# Tuning a minibinder against FtsK

The target is the FtsK domain of the DNA translocase FtsK from Streptococcus pneumoniae. The site spans helices, strands and loops, and mixes charged side chains with hydrophobic ones.

Target sequence: GTARAFDLSKMPHLLVAGSTGSGKSVAVNGIIASILMKARPDQVKFMMVDPKMVELSVYNDIPHLLIPVVTNPRKASKALQKVVDEMENRYELFAKVGVRNIAGFNAKVEEFNSQSEYKQIPLPFIVVIVDELADLMMVASKEVEDAIIRLGQKARAAGIHMILATQRPSVDVISGLIKANVPSRVAFAVSSGTDSR

The starting design is a helical minibinder of 92 residues: MAEFVFSDEFDELKKLLKEKFGDKGFLFAYQLLQTSEPFSDALKIYIEEGKGNEKAEKVIEFYSKLAKKEFGISEEEFEELVEEIVEFLRKR

Every structure and binding outcome here is computed, and none is measured. Each round mutates the binder and compares it with the best design so far.

## Round 1: L66V

Would dropping L66V mean missing a better binder?

Result: Yes, keep it; predicted binding is far better. In helix 5, both leucine and the smaller valine rest against target F112, so that contact alone does not explain the gain. Elsewhere, binder K14 gains a hydrogen bond to target N89 and binder K18 a salt bridge to target E92, although binder D11 nears the like-charged target D85. The shorter side chain may let the binder settle differently.

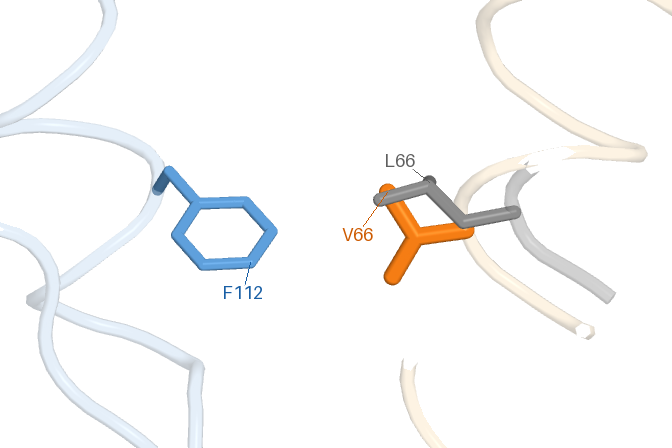
L66V beside target F112, with the old side chain gray, the new one orange and target residues blue. Dashes in these pictures mark polar contacts in a single prediction; the description keeps to bonds found in a majority of the models.

## Round 2: V5I/Q31K/E80K

V5I/Q31K/E80K: keep or toss?

Result: Keep; predicted binding improves. In helix 3, K31 loses glutamine's hydrogen bond to target Q120 but still lies against target L93 and F105, which suit its long hydrocarbon stem. Binder position 5 still only grazes target E86, and position 80 makes no lasting contact. The contacts leave the gain unexplained.

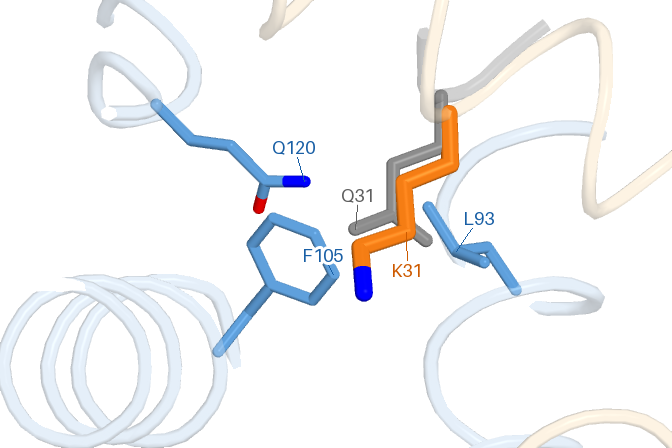
Q31K with target L93, F105 and Q120.

## Round 3: A2M/S40V/E75K

Will A2M/S40V/E75K bind the target worse?

Result: No, it is predicted to bind slightly better and carries forward. In helix 1, alanine hardly reached the target, whereas M2 meets the hydrophobic target L66 and P124. Binder Q34 loses its hydrogen bond to target E86. Binder positions 40 and 75 lie off the interface, making methionine a plausible but unproven cause.

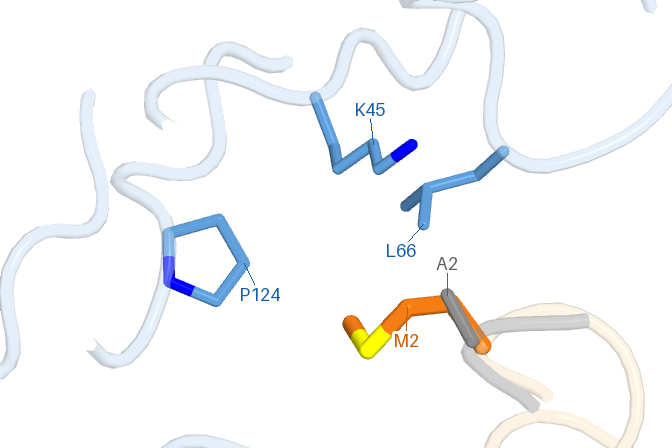
A2M with target K45, L66 and P124.

## Round 4: Q34A/E83D/K91S

Would leaving out Q34A/E83D/K91S cost us a better binder?

Result: Yes, keep it; modelled binding improves slightly. Alanine at binder position 34 loosens contact with target L123, and the other two positions stay clear of the target. Binder M1 now meets target I121, M2 shifts from target L66 to E86, and binder E3 forms a salt bridge with target K45. Trimming helix 3 may help the N-terminus settle.

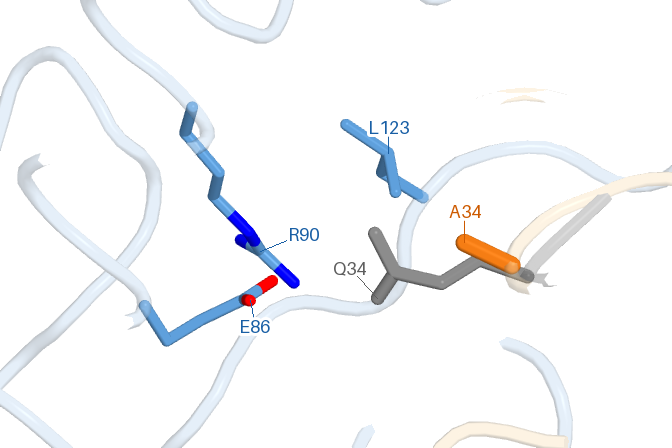
Q34A with target E86, R90 and L123.

## Round 5: S7E/D8Q/Y63L

S7E/D8Q/Y63L: keep or toss, as far as binding goes?

Result: Toss; predicted binding is far worse. Previously, binder S7 brushed target K82, D8 paired with target K78 and K82, and binder Y63 hydrogen-bonded to target Q120. The variant cannot be placed reliably, so its contacts cannot tell us which mutation matters.

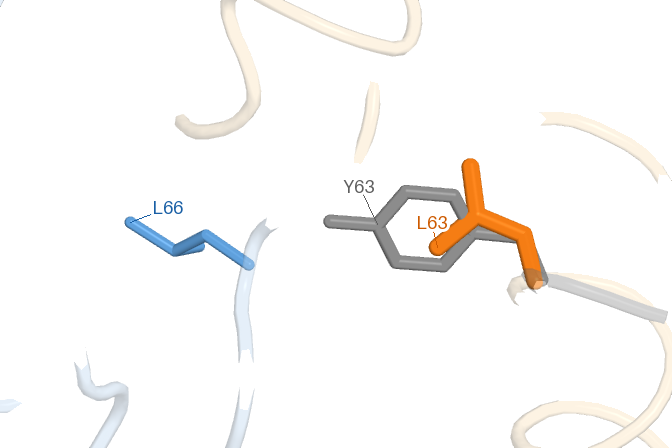
Y63L with target L66, the old binder laid onto the new pose.

## Round 6: T35I/V40I/S91K

Is T35I/V40I/S91K going to weaken binding?

Result: No, the prediction is about equal, and the set is not adopted. Binder I35 keeps the backbone hydrogen bond with target I121 and adds packing against target F105, Q120 and I121. The other two positions remain out of contact. Binder Y63 loses its bond to target Q120, possibly offsetting the extra packing.

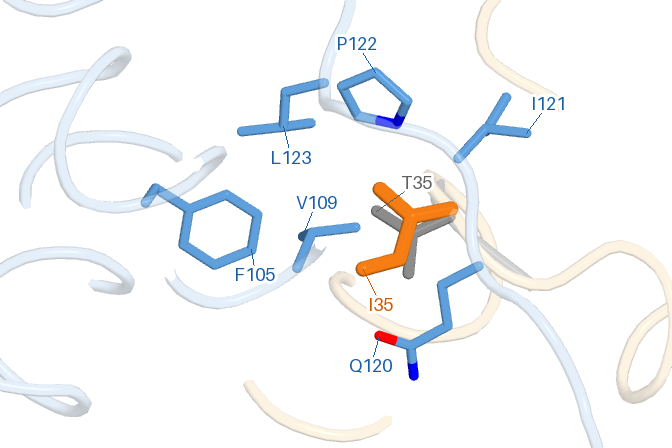
T35I with target F105, Q120, I121 and L123.

## Round 7: I5R/L27A/S36Y

If we drop I5R/L27A/S36Y, do we miss a better binder?

Result: No, drop it; predicted binding falls sharply. Binder R5 gains a salt bridge to target E86, and loop residue Y36 hydrogen-bonds to the backbone of target Y118. However, A27 in helix 3 gives up leucine's hold on target E92 and L93, touching target K96 instead. That loss, along with disturbed N-terminal contacts, may outweigh the new bonds.

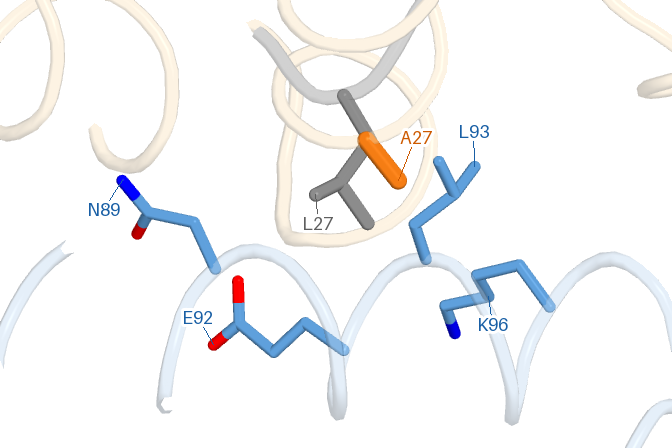
L27A with target N89, E92, L93 and K96.

## Round 8: M2R/K31H/F62L

Should we keep or toss M2R/K31H/F62L?

Result: Toss; computed binding is far worse. Binder R2 hydrogen-bonds to the backbone of target P63, but loses methionine's packing and brings a positive charge near target K45, a likely penalty. Binder H31 retains its packing and bonds to target Q120, while binder L62 keeps target Y118 but loses F112.

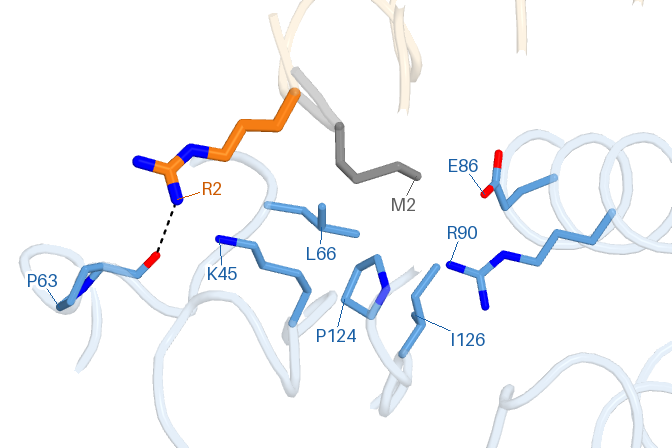
M2R with target K45, P63, E86 and P124.

## Round 9: M2F/F6D/L27S

Will M2F/F6D/L27S bind less well?

Result: Yes, it is predicted to bind worse and is discarded. In helix 1, F6 nestles among target M47, L66, K82, V83, E86 and I126. Aspartate, short and charged, suits this largely hydrophobic pocket poorly and loses those contacts. Binder F2 also loses target P124, and binder S27 loses target E92, so the blame may be shared.

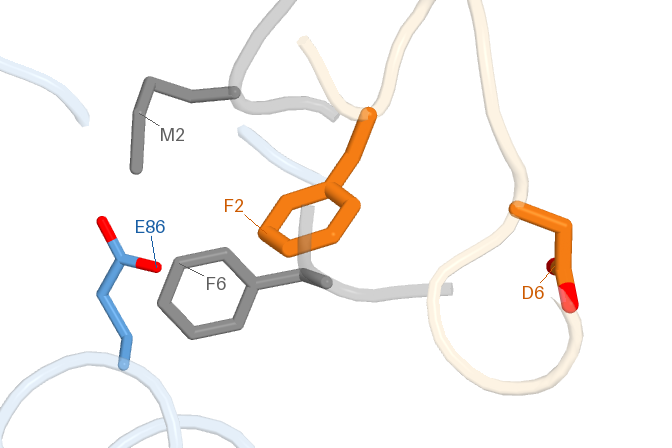
F6D and M2F with target E86, the old binder laid onto the new pose.

## Round 10: E3S/D8E/F62D

Would skipping E3S/D8E/F62D mean missing a better binder?

Result: No, skip it; predicted binding declines. Binder S3 loses the salt bridge to target K45, and E8, though still acidic, loses those to target K78 and K82. In helix 5, D62 hydrogen-bonds to target Y118 but leaves target F112 and sits near the negative target E117. Lost attraction and new repulsion probably combine.

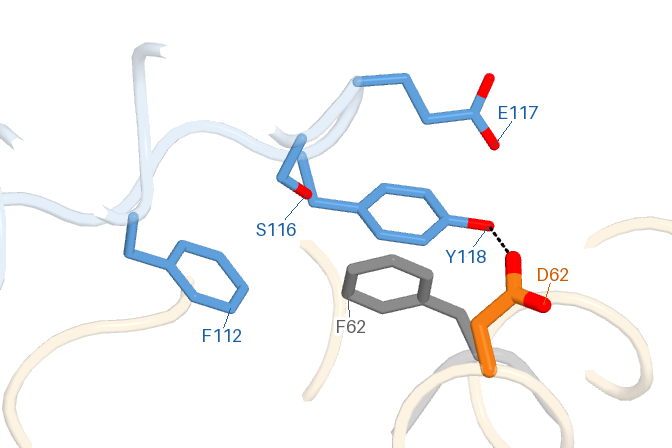
F62D with target F112, E117 and Y118.

## Round 11: F62S

F62S: keep or toss?

Result: Either; predicted binding is about the same, so F62 stays. Serine still touches target Y118 but no longer reaches target F112. This lone mutation suggests the ring is dispensable, so its loss alone is unlikely to explain rounds 8 and 10.

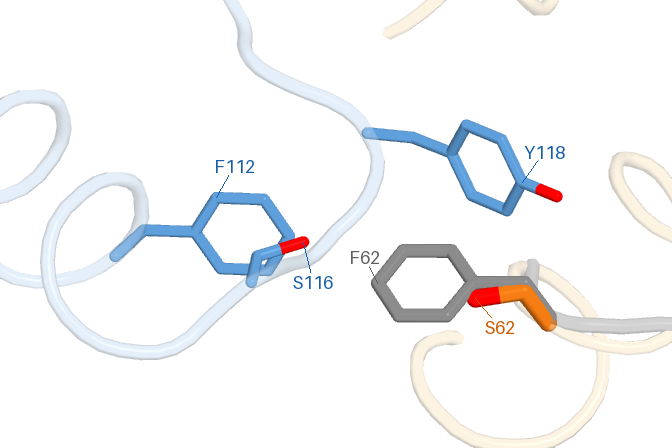
F62S with target F112, S116 and Y118.

## Round 12: D11W/V66N/F71Q

Does D11W/V66N/F71Q bind the target worse?

Result: Yes, modelled binding worsens, and the set is discarded. In helix 2, W11 trades a salt bridge with target K82 for packing along target K78, Q81 and K82. In helix 5, polar N66 and Q71 only skim target F112 and K96, and contact with target V97 disappears. Both the charge pair and the hydrophobic packing may matter.

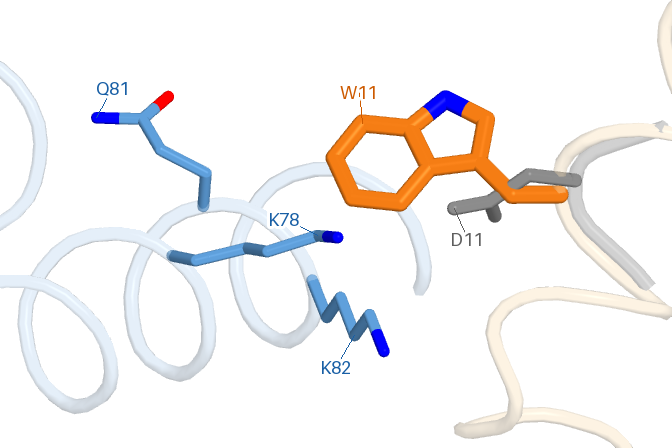
D11W with target K78, Q81 and K82.

## Round 13: D8Y

Would dropping D8Y cost us a better binder?

Result: No, it is expected to bind about the same, and D8 stays. Tyrosine merely brushes target K78, giving up the salt bridges to target K78 and K82. They appear to add little, perhaps because water competes for such charges.

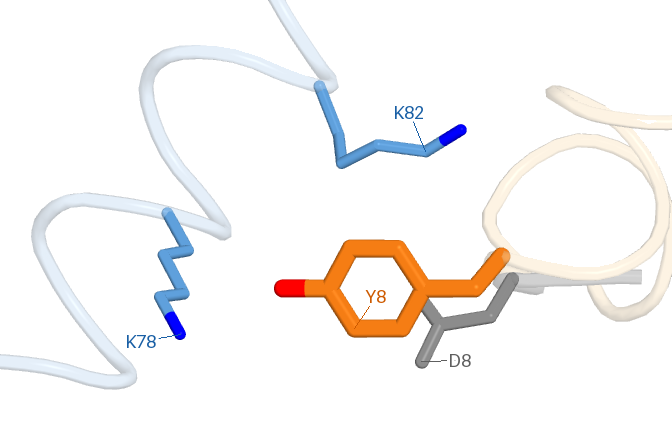
D8Y with target K78 and K82.

## Round 14: K31Y/V66L/E70D

K31Y/V66L/E70D: keep or toss, for binding?

Result: Either; predicted binding hardly changes, and the best design so far stands. Binder Y31 keeps target L93 and F105 and adds a hydrogen bond to target Q120. Binder L66 still meets target F112, while D70 grazes target K96 instead of F112. Since this undoes round 1, tyrosine may be compensating, or valine may now matter less.

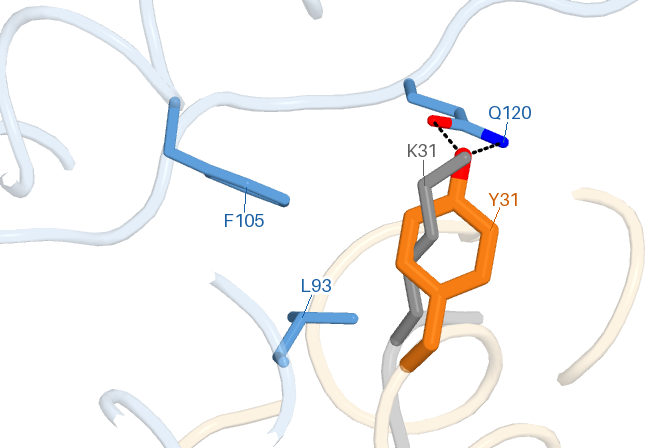
K31Y with target L93, F105 and Q120.

## Round 15: E3F/I5K/L27N

Is E3F/I5K/L27N going to bind worse?

Result: Yes, predicted binding is worse, so it is set aside. Binder F3 lies against target L66 and I67 but cannot pair with target K45, while binder K5 gains a salt bridge to target E86. Polar N27 loses target L93. As in round 7, a new charge pair seems insufficient to cover the losses.

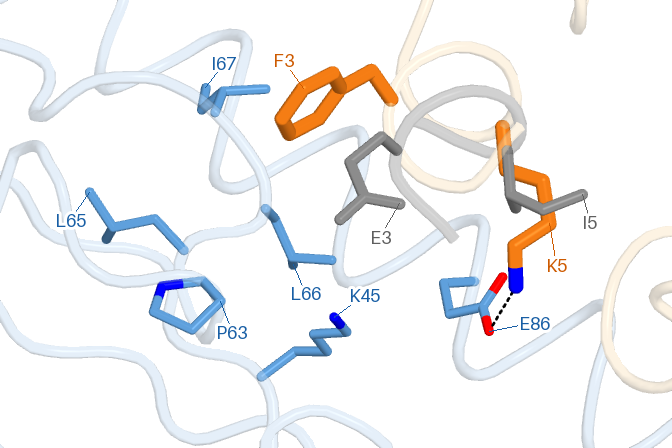
E3F and I5K with target K45, L66, I67 and E86.

## Round 16: M2A/K31Q/V66L

If we leave out M2A/K31Q/V66L, do we miss a better binder?

Result: No, leave it out; computed binding declines. All three mutations restore starting residues. Binder Q31 and L66 keep their positions' packing partners, but A2 loses target E86 and P124, and binder M1 and E3 lose target I121 and K45. A looser N-terminus may contribute.

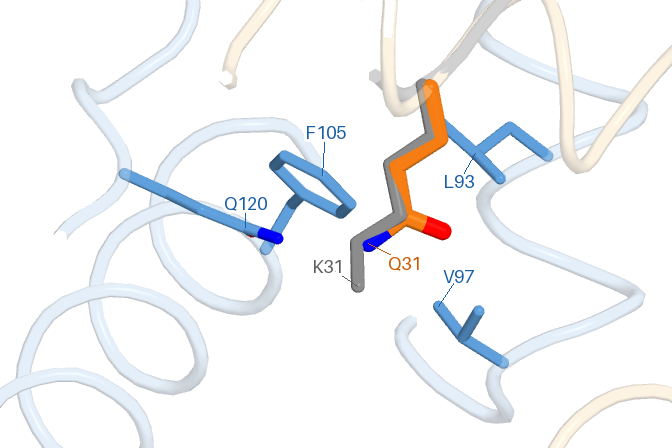
K31Q with target L93, V97, F105 and Q120.

## Round 17: K31I/T35L/F71W

Do we keep or toss K31I/T35L/F71W?

Result: Either; predicted binding is similar, and nothing carries forward. Binder I31 loses target F105, while L35 picks it up and preserves the backbone bond to target I121. Binder W71 keeps target K96 and exchanges target V97 for L93. These hydrophobic trades may roughly cancel.

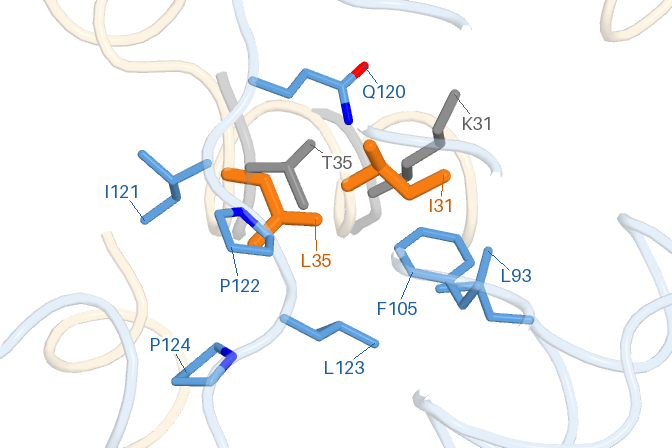
T35L and K31I with target L93, F105, I121 and L123.

## Round 18: M2R/F10T/F62A

Will M2R/F10T/F62A weaken binding?

Result: Yes, predicted binding is far worse, and the set is discarded. No dependable pose emerges, so the new contacts are unknown. Binder position 62 tolerates serine, which points suspicion toward M2R, as in round 8, or F10T. Binder F10 only grazed target N89 but might support the binder's fold.

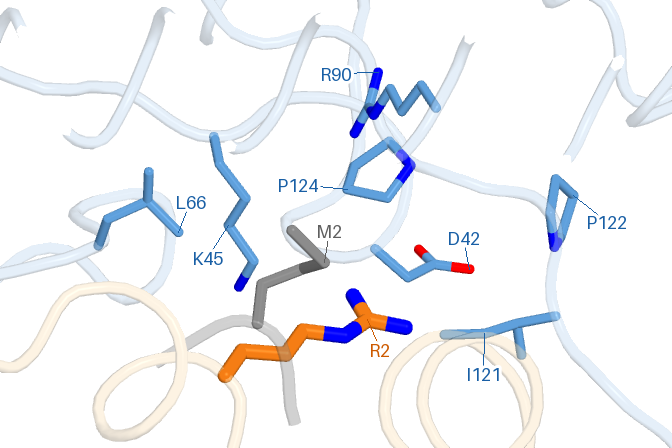
M2R with target K45, L66 and P124.

## What this target wants

The best design overall comes from round 4 and carries A2M/V5I/Q31K/Q34A/S40V/L66V/E75K/E80K/E83D/K91S. It is predicted to bind far better than the start, with a confidently modelled interface.

Final sequence: MMEFIFSDEFDELKKLLKEKFGDKGFLFAYKLLATSEPFVDALKIYIEEGKGNEKAEKVIEFYSKVAKKEFGISKEEFEKLVDEIVEFLRSR

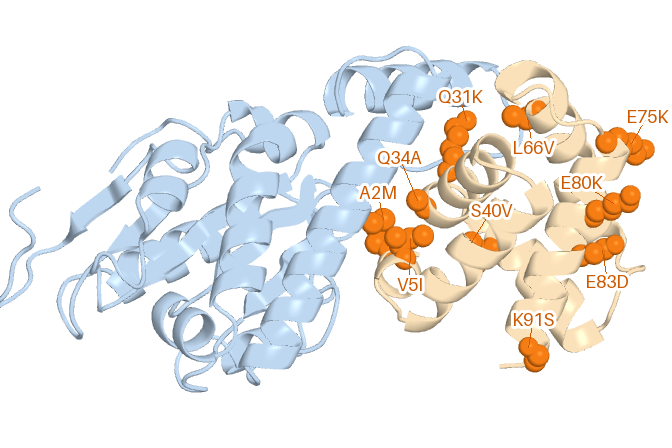
The final complex, with the target pale blue, the binder pale orange and side chains that differ from the start as orange spheres.

The predictions favor hydrophobic packing from three binder helices, though most evidence comes from combined mutations. Helix 1 places methionine at position 2 against target P124, and phenylalanine at 6 among target M47, L66, V83 and I126. Helix 3 sets leucine at 27 against target L93. Helix 5 puts compact valine at 66 against target F112, and an aromatic residue at 71 along target K96.

Around these, the favored design pairs binder E3, D11 and K18 with target K45, K82 and E92, respectively. Binder Y30, never varied, hydrogen-bonds to target E86, and binder position 35 holds target I121 through its backbone, whether it is threonine, isoleucine or leucine. Binder positions 8 and 62 each tolerate a very different residue, and 31 appears to accept several bulky ones.

The predictions disfavor sets that put arginine at binder position 2 near target K45, or aspartate at 62 near target E117. They also disfavor sets that put small or polar residues at binder positions 6 and 27, or polar ones at 66 and 71, even when new contacts form elsewhere.